Changing a minibinder against ribosomal protein L29

The target is 50S ribosomal protein L29 from Flavobacteriaceae.

Target sequence: MLQSTTKLQHQLFEREQLLAEQKKQYDLLKIAKTIDGSSTNTRETKLKINTLIREIDKCIIQLHE

Starting binder sequence: SRREMRRLRRLKAKIEEVISMLTMLIKELEAMLKRRRRELAASDDPDDPDNPNRKAIALKLEVIRLLSSRIGILKAIHEGHSRRLATLEAIDAA

Co-folded model of the target and the binder:
Amino acid sequence: MLQSTTKLQHQLFEREQLLAEQKKQYDLLKIAKTIDGSSTNTRETKLKINTLIREIDKCIIQLHE
Amino acid sequence: SRREMRRLRRLKAKIEEVISMLTMLIKELEAMLKRRRRELAASDDPDDPDNPNRKAIALKLEVIRLLSSRIGILKAIHEGHSRRLATLEAIDAA
Repeated sequence: MLQSTTKLQHQLFEREQLLAEQKKQYDLLKIAKTIDGSSTNTRETKLKINTLIREIDKCIIQLHE
Repeated sequence: SRREMRRLRRLKAKIEEVISMLTMLIKELEAMLKRRRRELAASDDPDDPDNPNRKAIALKLEVIRLLSSRIGILKAIHEGHSRRLATLEAIDAA
């Protein structure tokens, strides 16, 4: 009985990890599609890219601490 | 420092996650780049420097370059934290 409960808890944890990973992949695909789906060399596309790079650079500063 | 060692381990784990996410984004852009190169080869004038497919390829290459640069920076930070952690672990073991 205790082994069955522990196995179910482990399976739930694994499913939650898979869902979180799938969400990350979905969000990354959305970013890639935004870059790809915009007109090439438009001002909007370049602004979106600059925003993405700026957010990454903010994250880098926090991780350097 | 046991607290500092725990902080450094958390920072390293977060850096690894960000590198993984940027690497996955680069892989998606490279897949889309491969499609755009096929479209260029099939277009009416593939050697025209103003071909829209060439501009789409150039933009994706620039984004990949910018992301790769940030991965390089993150790897350097990760190594710095690793050296600091190794020093603290050696002191704690003594």

Every structure and binding outcome here is a computed prediction, and none has been measured in an experiment.

1. We begin with the starting design as the incumbent, the best design so far. The change is I15M, in the binder's first helix, where isoleucine rests against the target's L63. With I15M, the binder is predicted to hold the target less tightly. Methionine still meets L63, while far away the binder's L59 loses the target's T45. Perhaps the stiffer, branched isoleucine fits better, and it stays.

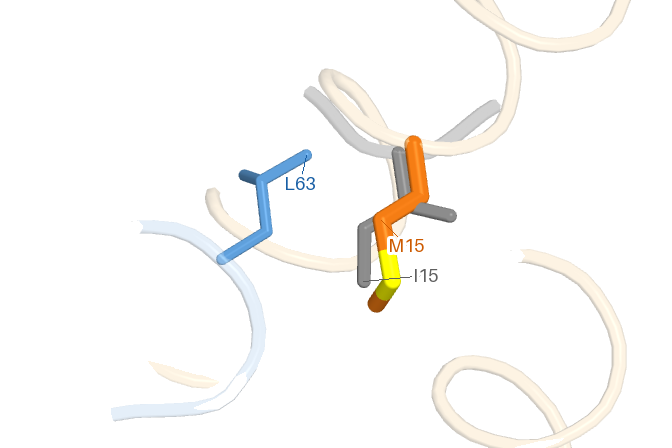
I15M beside target L63, with the old side chain in gray, the new one in orange and the target in blue. Dashes in these pictures mark polar contacts in a single prediction; the discussion ignores those that don't recur across predictions.

2. L11K is one turn back along the helix, where the leucine also leans on target L63. In the model, L11K seems to leave affinity intact, so the incumbent stands. Lysine hydrogen-bonds to the target backbone at Q62 and E65, and binder M24 picks up target Q25. The new bonds may roughly repay the lost leucine packing.

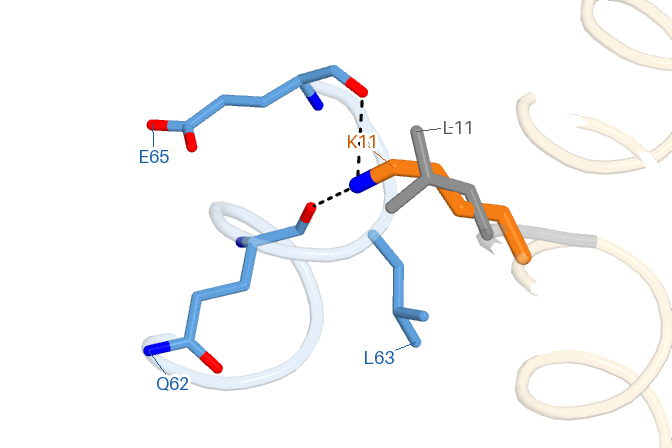
L11K with target residues Q62, L63 and E65.

3. M32Q replaces a first-helix methionine lying across target A32, K33 and D36. By the model's reckoning, the variant is about as good a binder as the incumbent, and it is not adopted. Glutamine touches D36 and hydrogen-bonds to the backbone of A32. Binder E28 gains some packing while L29, L59 and K60 lose some, which looks like an even trade.

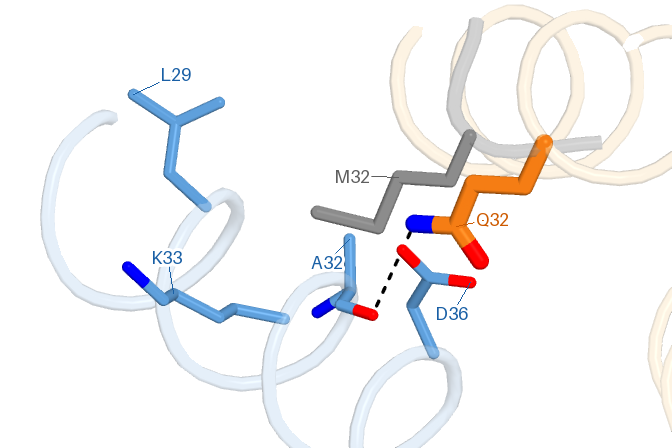
M32Q with target residues L29, A32, K33 and D36.

4. M21F falls in the middle of the first helix, where methionine contacts target K24 and L28. The prediction is that this hardly matters for binding, and M21 remains. The ring keeps L28 and exchanges K24 for target I31, suggesting that either hydrophobic side chain can serve here.

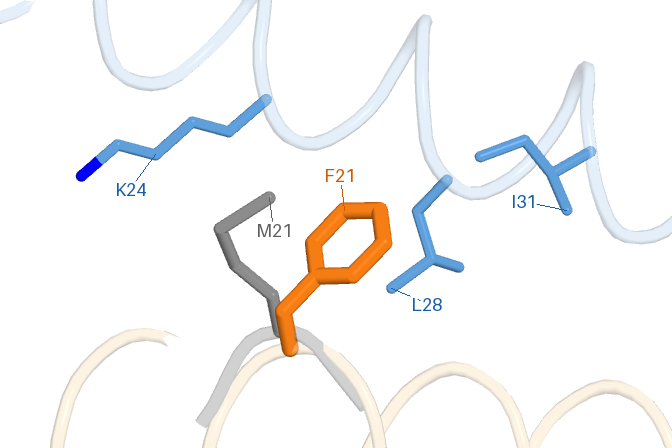
M21F with target residues K24, L28 and I31.

5. Now to the second helix, with R70K and L74I together. R70 lies on target I56 and I60 and forms a salt bridge with D57, while L74 touches I60. With this pair, predicted binding weakens. Both new residues keep those contacts. Binder I74 and I77 reach target L63, V18 reaches target C59, and binder L11 loses L63. These contacts offer no clear explanation, and neither change is kept.

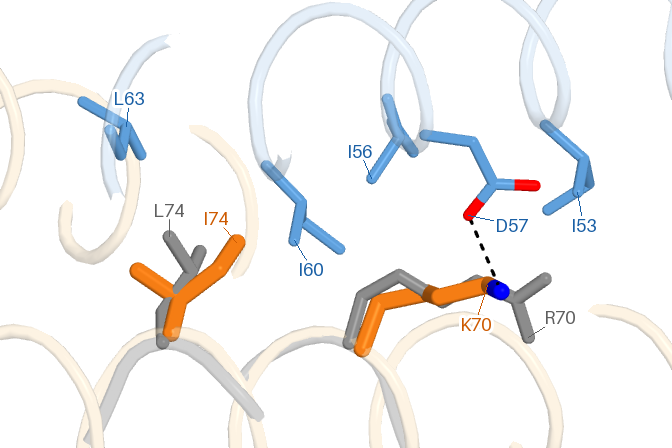
R70K and L74I with target residues I56, D57, I60 and L63.

6. E28Q and R70E alter both helices. E28, on the first, only grazes target L29 and A32, whereas R70 pairs with target D57. With these changes, the modelled binder appears to bind far less tightly, and it can no longer be placed reliably on the target. Repulsion between the new glutamate and D57 is a plausible cause, though the two changes are not separated.

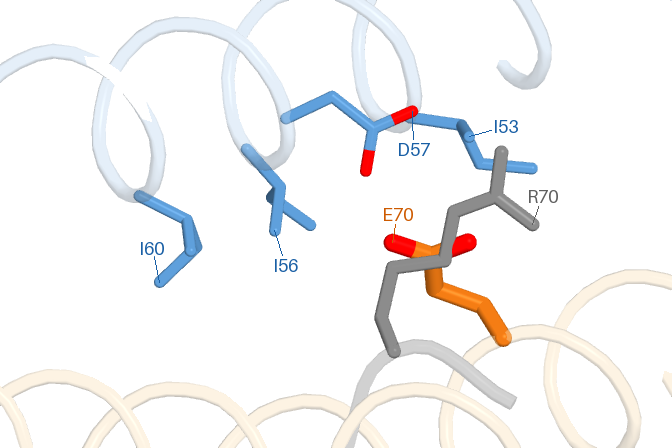
R70E with target residues I53, I56, D57 and I60.

7. E28M comes alone, replacing that same glutamate at the fringe of target L29 and A32. E28M seems to enhance predicted affinity, and this design becomes the incumbent. Methionine settles against the target's L28 and L29. A flexible, nonpolar side chain probably covers these leucines better than a carboxylate, which prefers to stay in water.

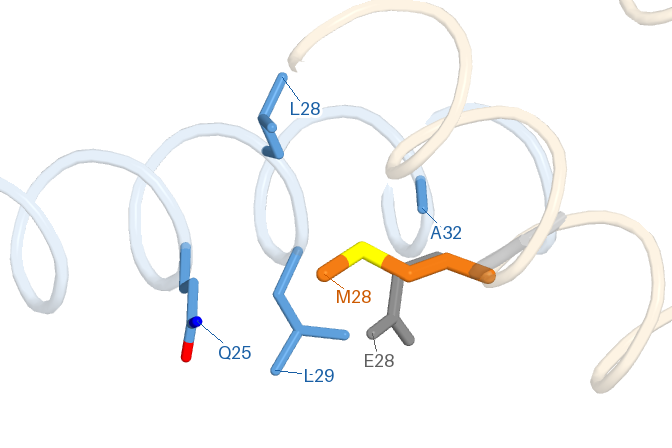
E28M with target residues Q25, L28, L29 and A32.

8. L25A changes a first-helix leucine that sits against target I31 and A32. By the model's reckoning, the variant is a much weaker binder than the incumbent. Alanine merely brushes target L28, and binder M32 loses target K33. The likely reason is that a methyl group cannot fill the space that leucine occupies between the two proteins.

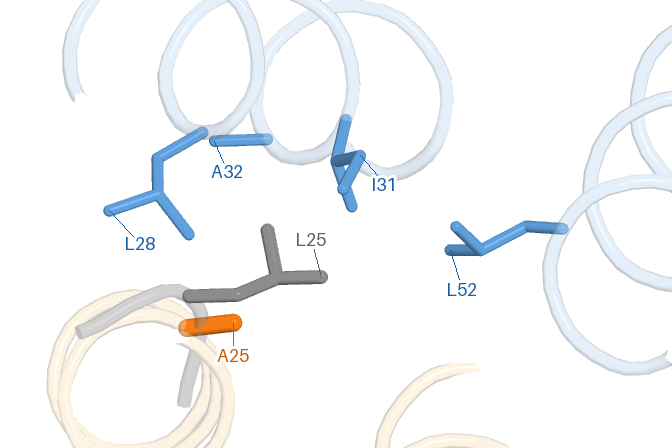
L25A with target residues L28, I31, A32 and L52.

9. Next come R7N and V63Y. In the incumbent, R7, early in the first helix, has only a glancing contact with target E65, and V63, in the second, nestles against target I35 and I49. The pair is predicted to hurt binding badly. Asparagine finds no lasting partner, and tyrosine keeps only I49. Binder K60 gains a backbone hydrogen bond to target D36, but binder L59 and L66 lose target I49 and I53, respectively. The large ring may disturb its neighbours, although R7N could share the blame.

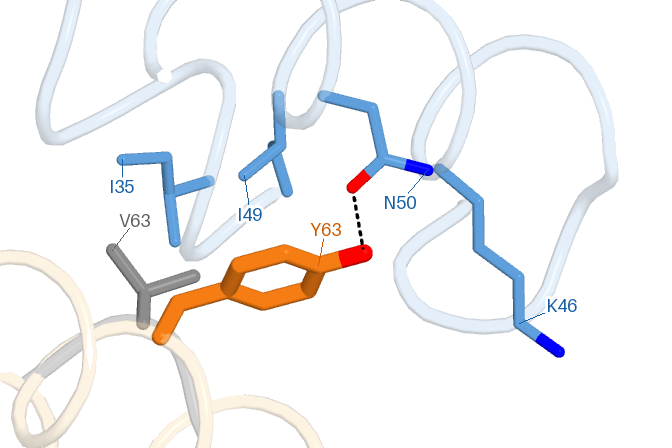
V63Y with target residues I35, K46, I49 and N50.

10. L11K returns, this time with M24I. L11 touches target L63, and M24, further along the first helix, touches target Q25 and L28. With both changes, predicted binding improves, and they join E28M in a new incumbent. Lysine hydrogen-bonds to the target backbone at Q62 and E65 while also resting on L63. Isoleucine keeps the methionine's partners, and target K24 gains a salt bridge from binder E17 and a hydrogen bond from S20, though binder I73 loses target I60. The added polar contacts may explain the gain. L11K alone is neutral in step 2, but on a different incumbent, so we cannot credit either change separately.

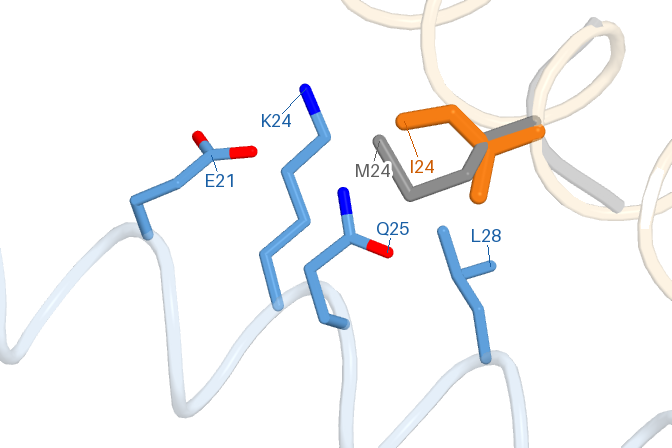
M24I with target residues E21, K24, Q25 and L28.

11. K14H and L25E are both in the first helix, where K14 lies against target L63 and L25 against target I31 and A32. With them, the binder is predicted to bind far less tightly. The pose shifts: histidine keeps L63 and hydrogen-bonds to target E21, glutamate keeps only A32, and binder E17, S20 and M21 all lose target K24. A charge in the leucine's hydrophobic seat is the likelier cause, given step 8, but K14H may contribute.

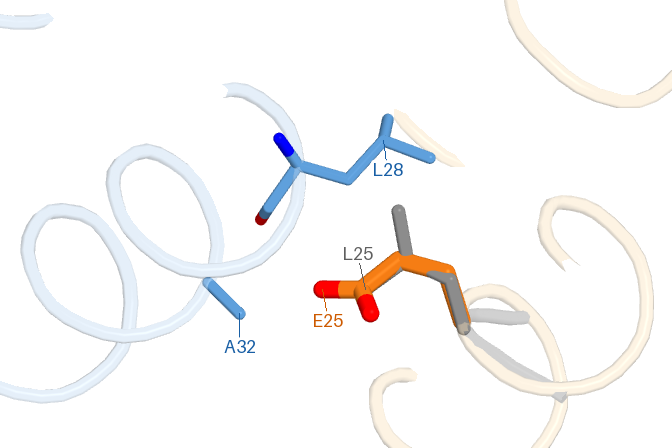
L25E with target residues L28 and A32, the old binder laid onto the new pose.

12. I24V and R70L follow. I24 contacts target Q25 and L28, and R70 spans target I56, D57 and I60. The pair seems to diminish computed affinity sharply. No dependable bound arrangement emerges, so we have no new contacts to read. Leucine cannot form the salt bridge, and valine offers less surface than isoleucine; either could matter.

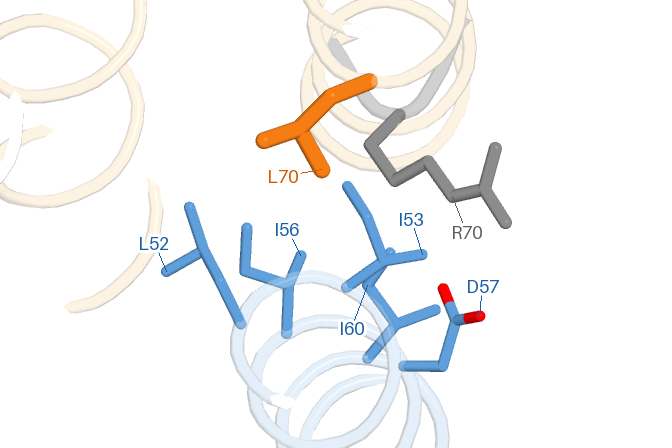
R70L laid onto the earlier design's pose, with target residues I53, I56, D57 and I60.

13. K11A and H81W both face the target's C-terminal end. K11 engages target Q62, L63 and E65, while H81, in the second helix, hydrogen-bonds to the backbone of L63 and touches target H64. By the model's reckoning, this variant is far weaker than the incumbent. Alanine scarcely reaches L63, tryptophan rests on it without the hydrogen bond, and binder R7 loses its bond to E65. Losing these backbone bonds probably loosens this end of the complex, though each change's share is unknown.

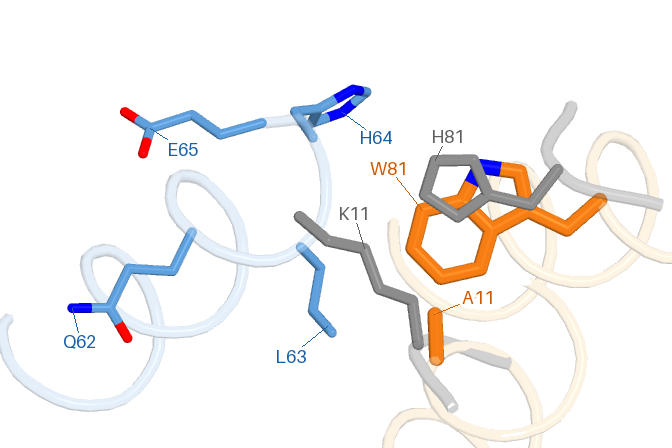
K11A and H81W with target residues Q62, L63, H64 and E65.

14. R7K and L25V replace the arginine bonded to the backbone of target E65 and the leucine on target I31 and A32. In the prediction, they seem to hurt binding. The new lysine holds no consistent contact, and valine meets target L28 instead. Binder K11 also loses target Q62 and L63, and S20 loses target K24. Valine may be too short for the leucine's seat, as alanine seems to be, but R7K is also a candidate.

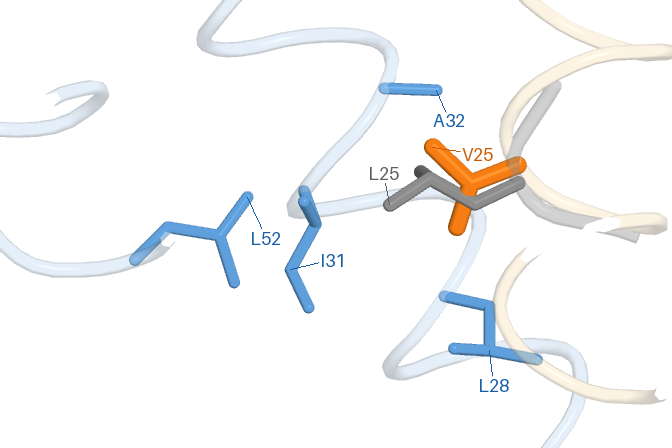
L25V with target residues L28, I31, A32 and L52.

15. R35Y lies late in the first helix, where arginine just skims target D36. With R35Y, predicted binding holds about steady, and the incumbent is unchanged. Tyrosine makes no persistent contact, and binder R36 loses its hydrogen bond to the D36 backbone. Position 35 is probably too peripheral to matter much.

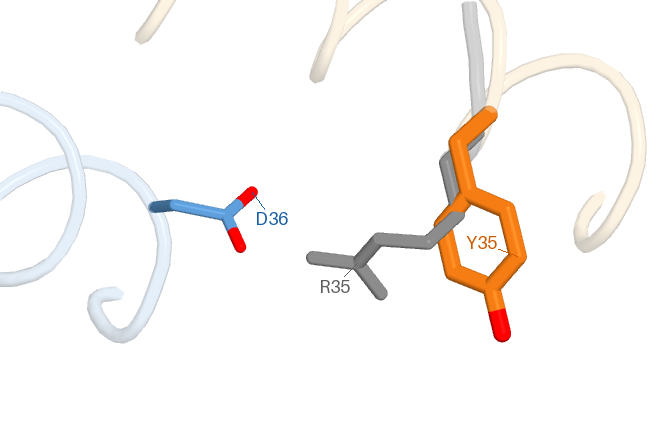
R35Y with target residue D36.

16. M28Q changes the methionine that now covers target L28, L29 and A32. With M28Q, the modelled binder appears to bind less tightly. Glutamine touches L29 and hydrogen-bonds to its backbone but gives up L28 and A32, and binder E17 loses its salt bridge to target K24. Together with step 7, this suggests that nonpolar coverage is worth more here than a polar tip of similar reach.

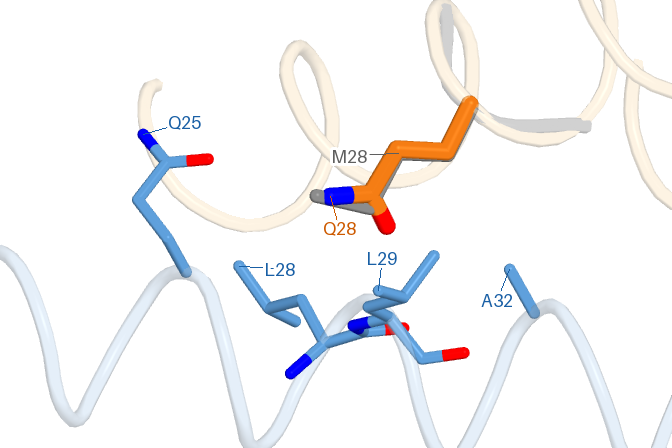
M28Q with target residues Q25, L28, L29 and A32.

17. L25P and L74E replace a leucine on each helix, L25 against target I31 and A32, and L74 against target I60. Together they seem to diminish predicted affinity greatly. The model finds no trustworthy placement for the binder. Proline tends to break a helix, and glutamate would put a charge against isoleucine, so either might be enough.

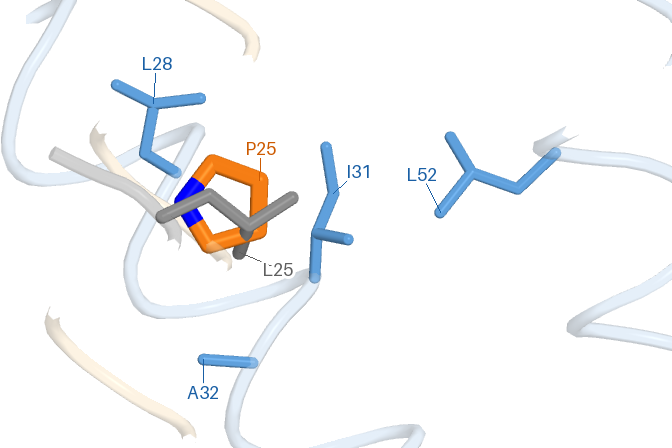
L25P laid onto the earlier design's pose, with target residues L28, I31, A32 and L52.

18. V63Y now appears alone, replacing the valine that touches target I35 and I49. By the model's reckoning, the variant is a weaker binder than the incumbent. Tyrosine retains both partners and binder I73 regains target I60, but binder L22 loses target I56 and E17 loses target K24. As in step 9, contacts fall away elsewhere, suggesting that the ring is too bulky to let the helices seat as before.

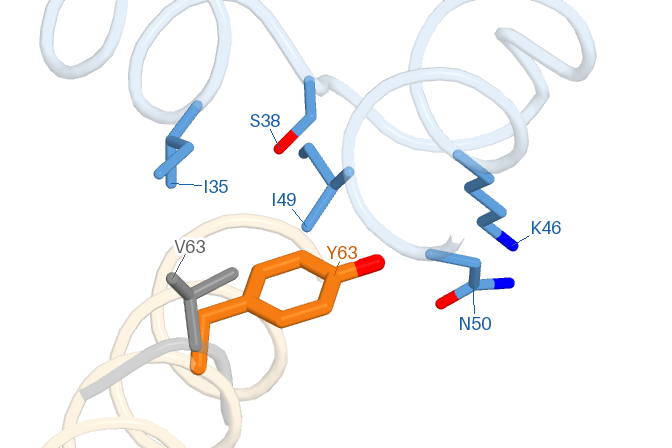
V63Y with target residues I35, S38, K46, I49 and N50.

19. R7N and R70I replace two arginines: R7, bonded to the backbone of target E65, and R70, which lies over target I56 and I60 and pairs with D57. The prediction is that they hurt binding severely. The bound structure is too uncertain to give contacts. Isoleucine cannot pair with D57, and asparagine may be too short to reach E65, but we cannot separate those effects.

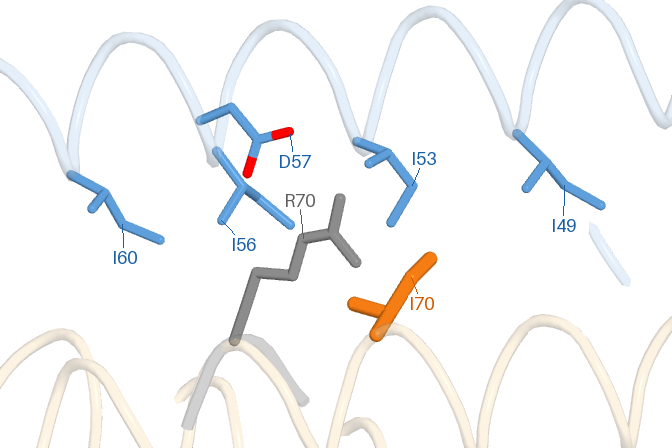
R70I laid onto the earlier design's pose, with target residues I53, I56, D57 and I60.

The best design overall is the incumbent from step 10. It carries L11K, M24I and E28M, has a confidently modelled interface, and is predicted to bind far better than the starting design.

Final binder sequence: SRREMRRLRRKKAKIEEVISMLTILIKMLEAMLKRRRRELAASDDPDDPDNPNRKAIALKLEVIRLLSSRIGILKAIHEGHSRRLATLEAIDAA

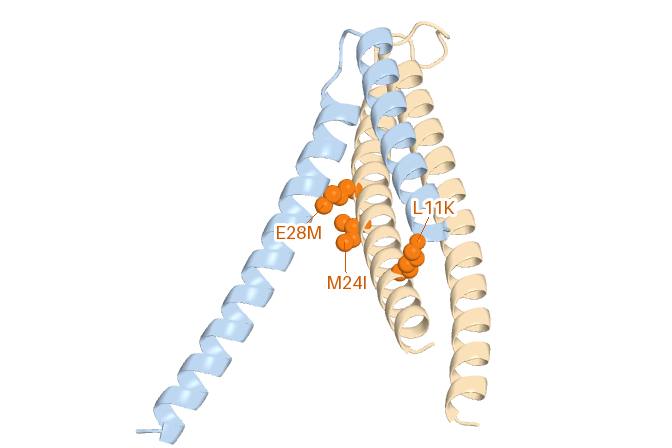
The whole final complex, with the target in pale blue, the binder in pale orange and the side chains that differ from the start as orange spheres.

So what does this target want? The predictions favor two helices presenting a well-fitted hydrophobic face. On the binder's first helix, that means leucine at 25 against target I31 and A32, methionine at 28 over target L28, L29 and A32, and isoleucine rather than methionine at 15 against target L63. On the second, it means a compact valine at 63 against target I35 and I49. Each of these preferences has support from a single change.

Around that face, the predictions favor polar side chains that reach specific partners. Binder R70 covers target I56 and I60 while pairing with D57. Every variant replacing it fares worse, even with lysine, though each carries a second change. Binder R7, K11 and H81 bond to the backbone at the target's C-terminal end, and I24 and L74 add nonpolar packing; the case for these also rests on paired changes. Binder positions 21, 32 and 35 tolerate the replacements tried without gaining from them.

The predictions argue against shrinking binder position 25, making 28 polar or putting a large ring at 63. With less certainty about the individual cause, they also argue against charge or proline at 25, charge at 74, and losing the positive charge opposite the target's D57.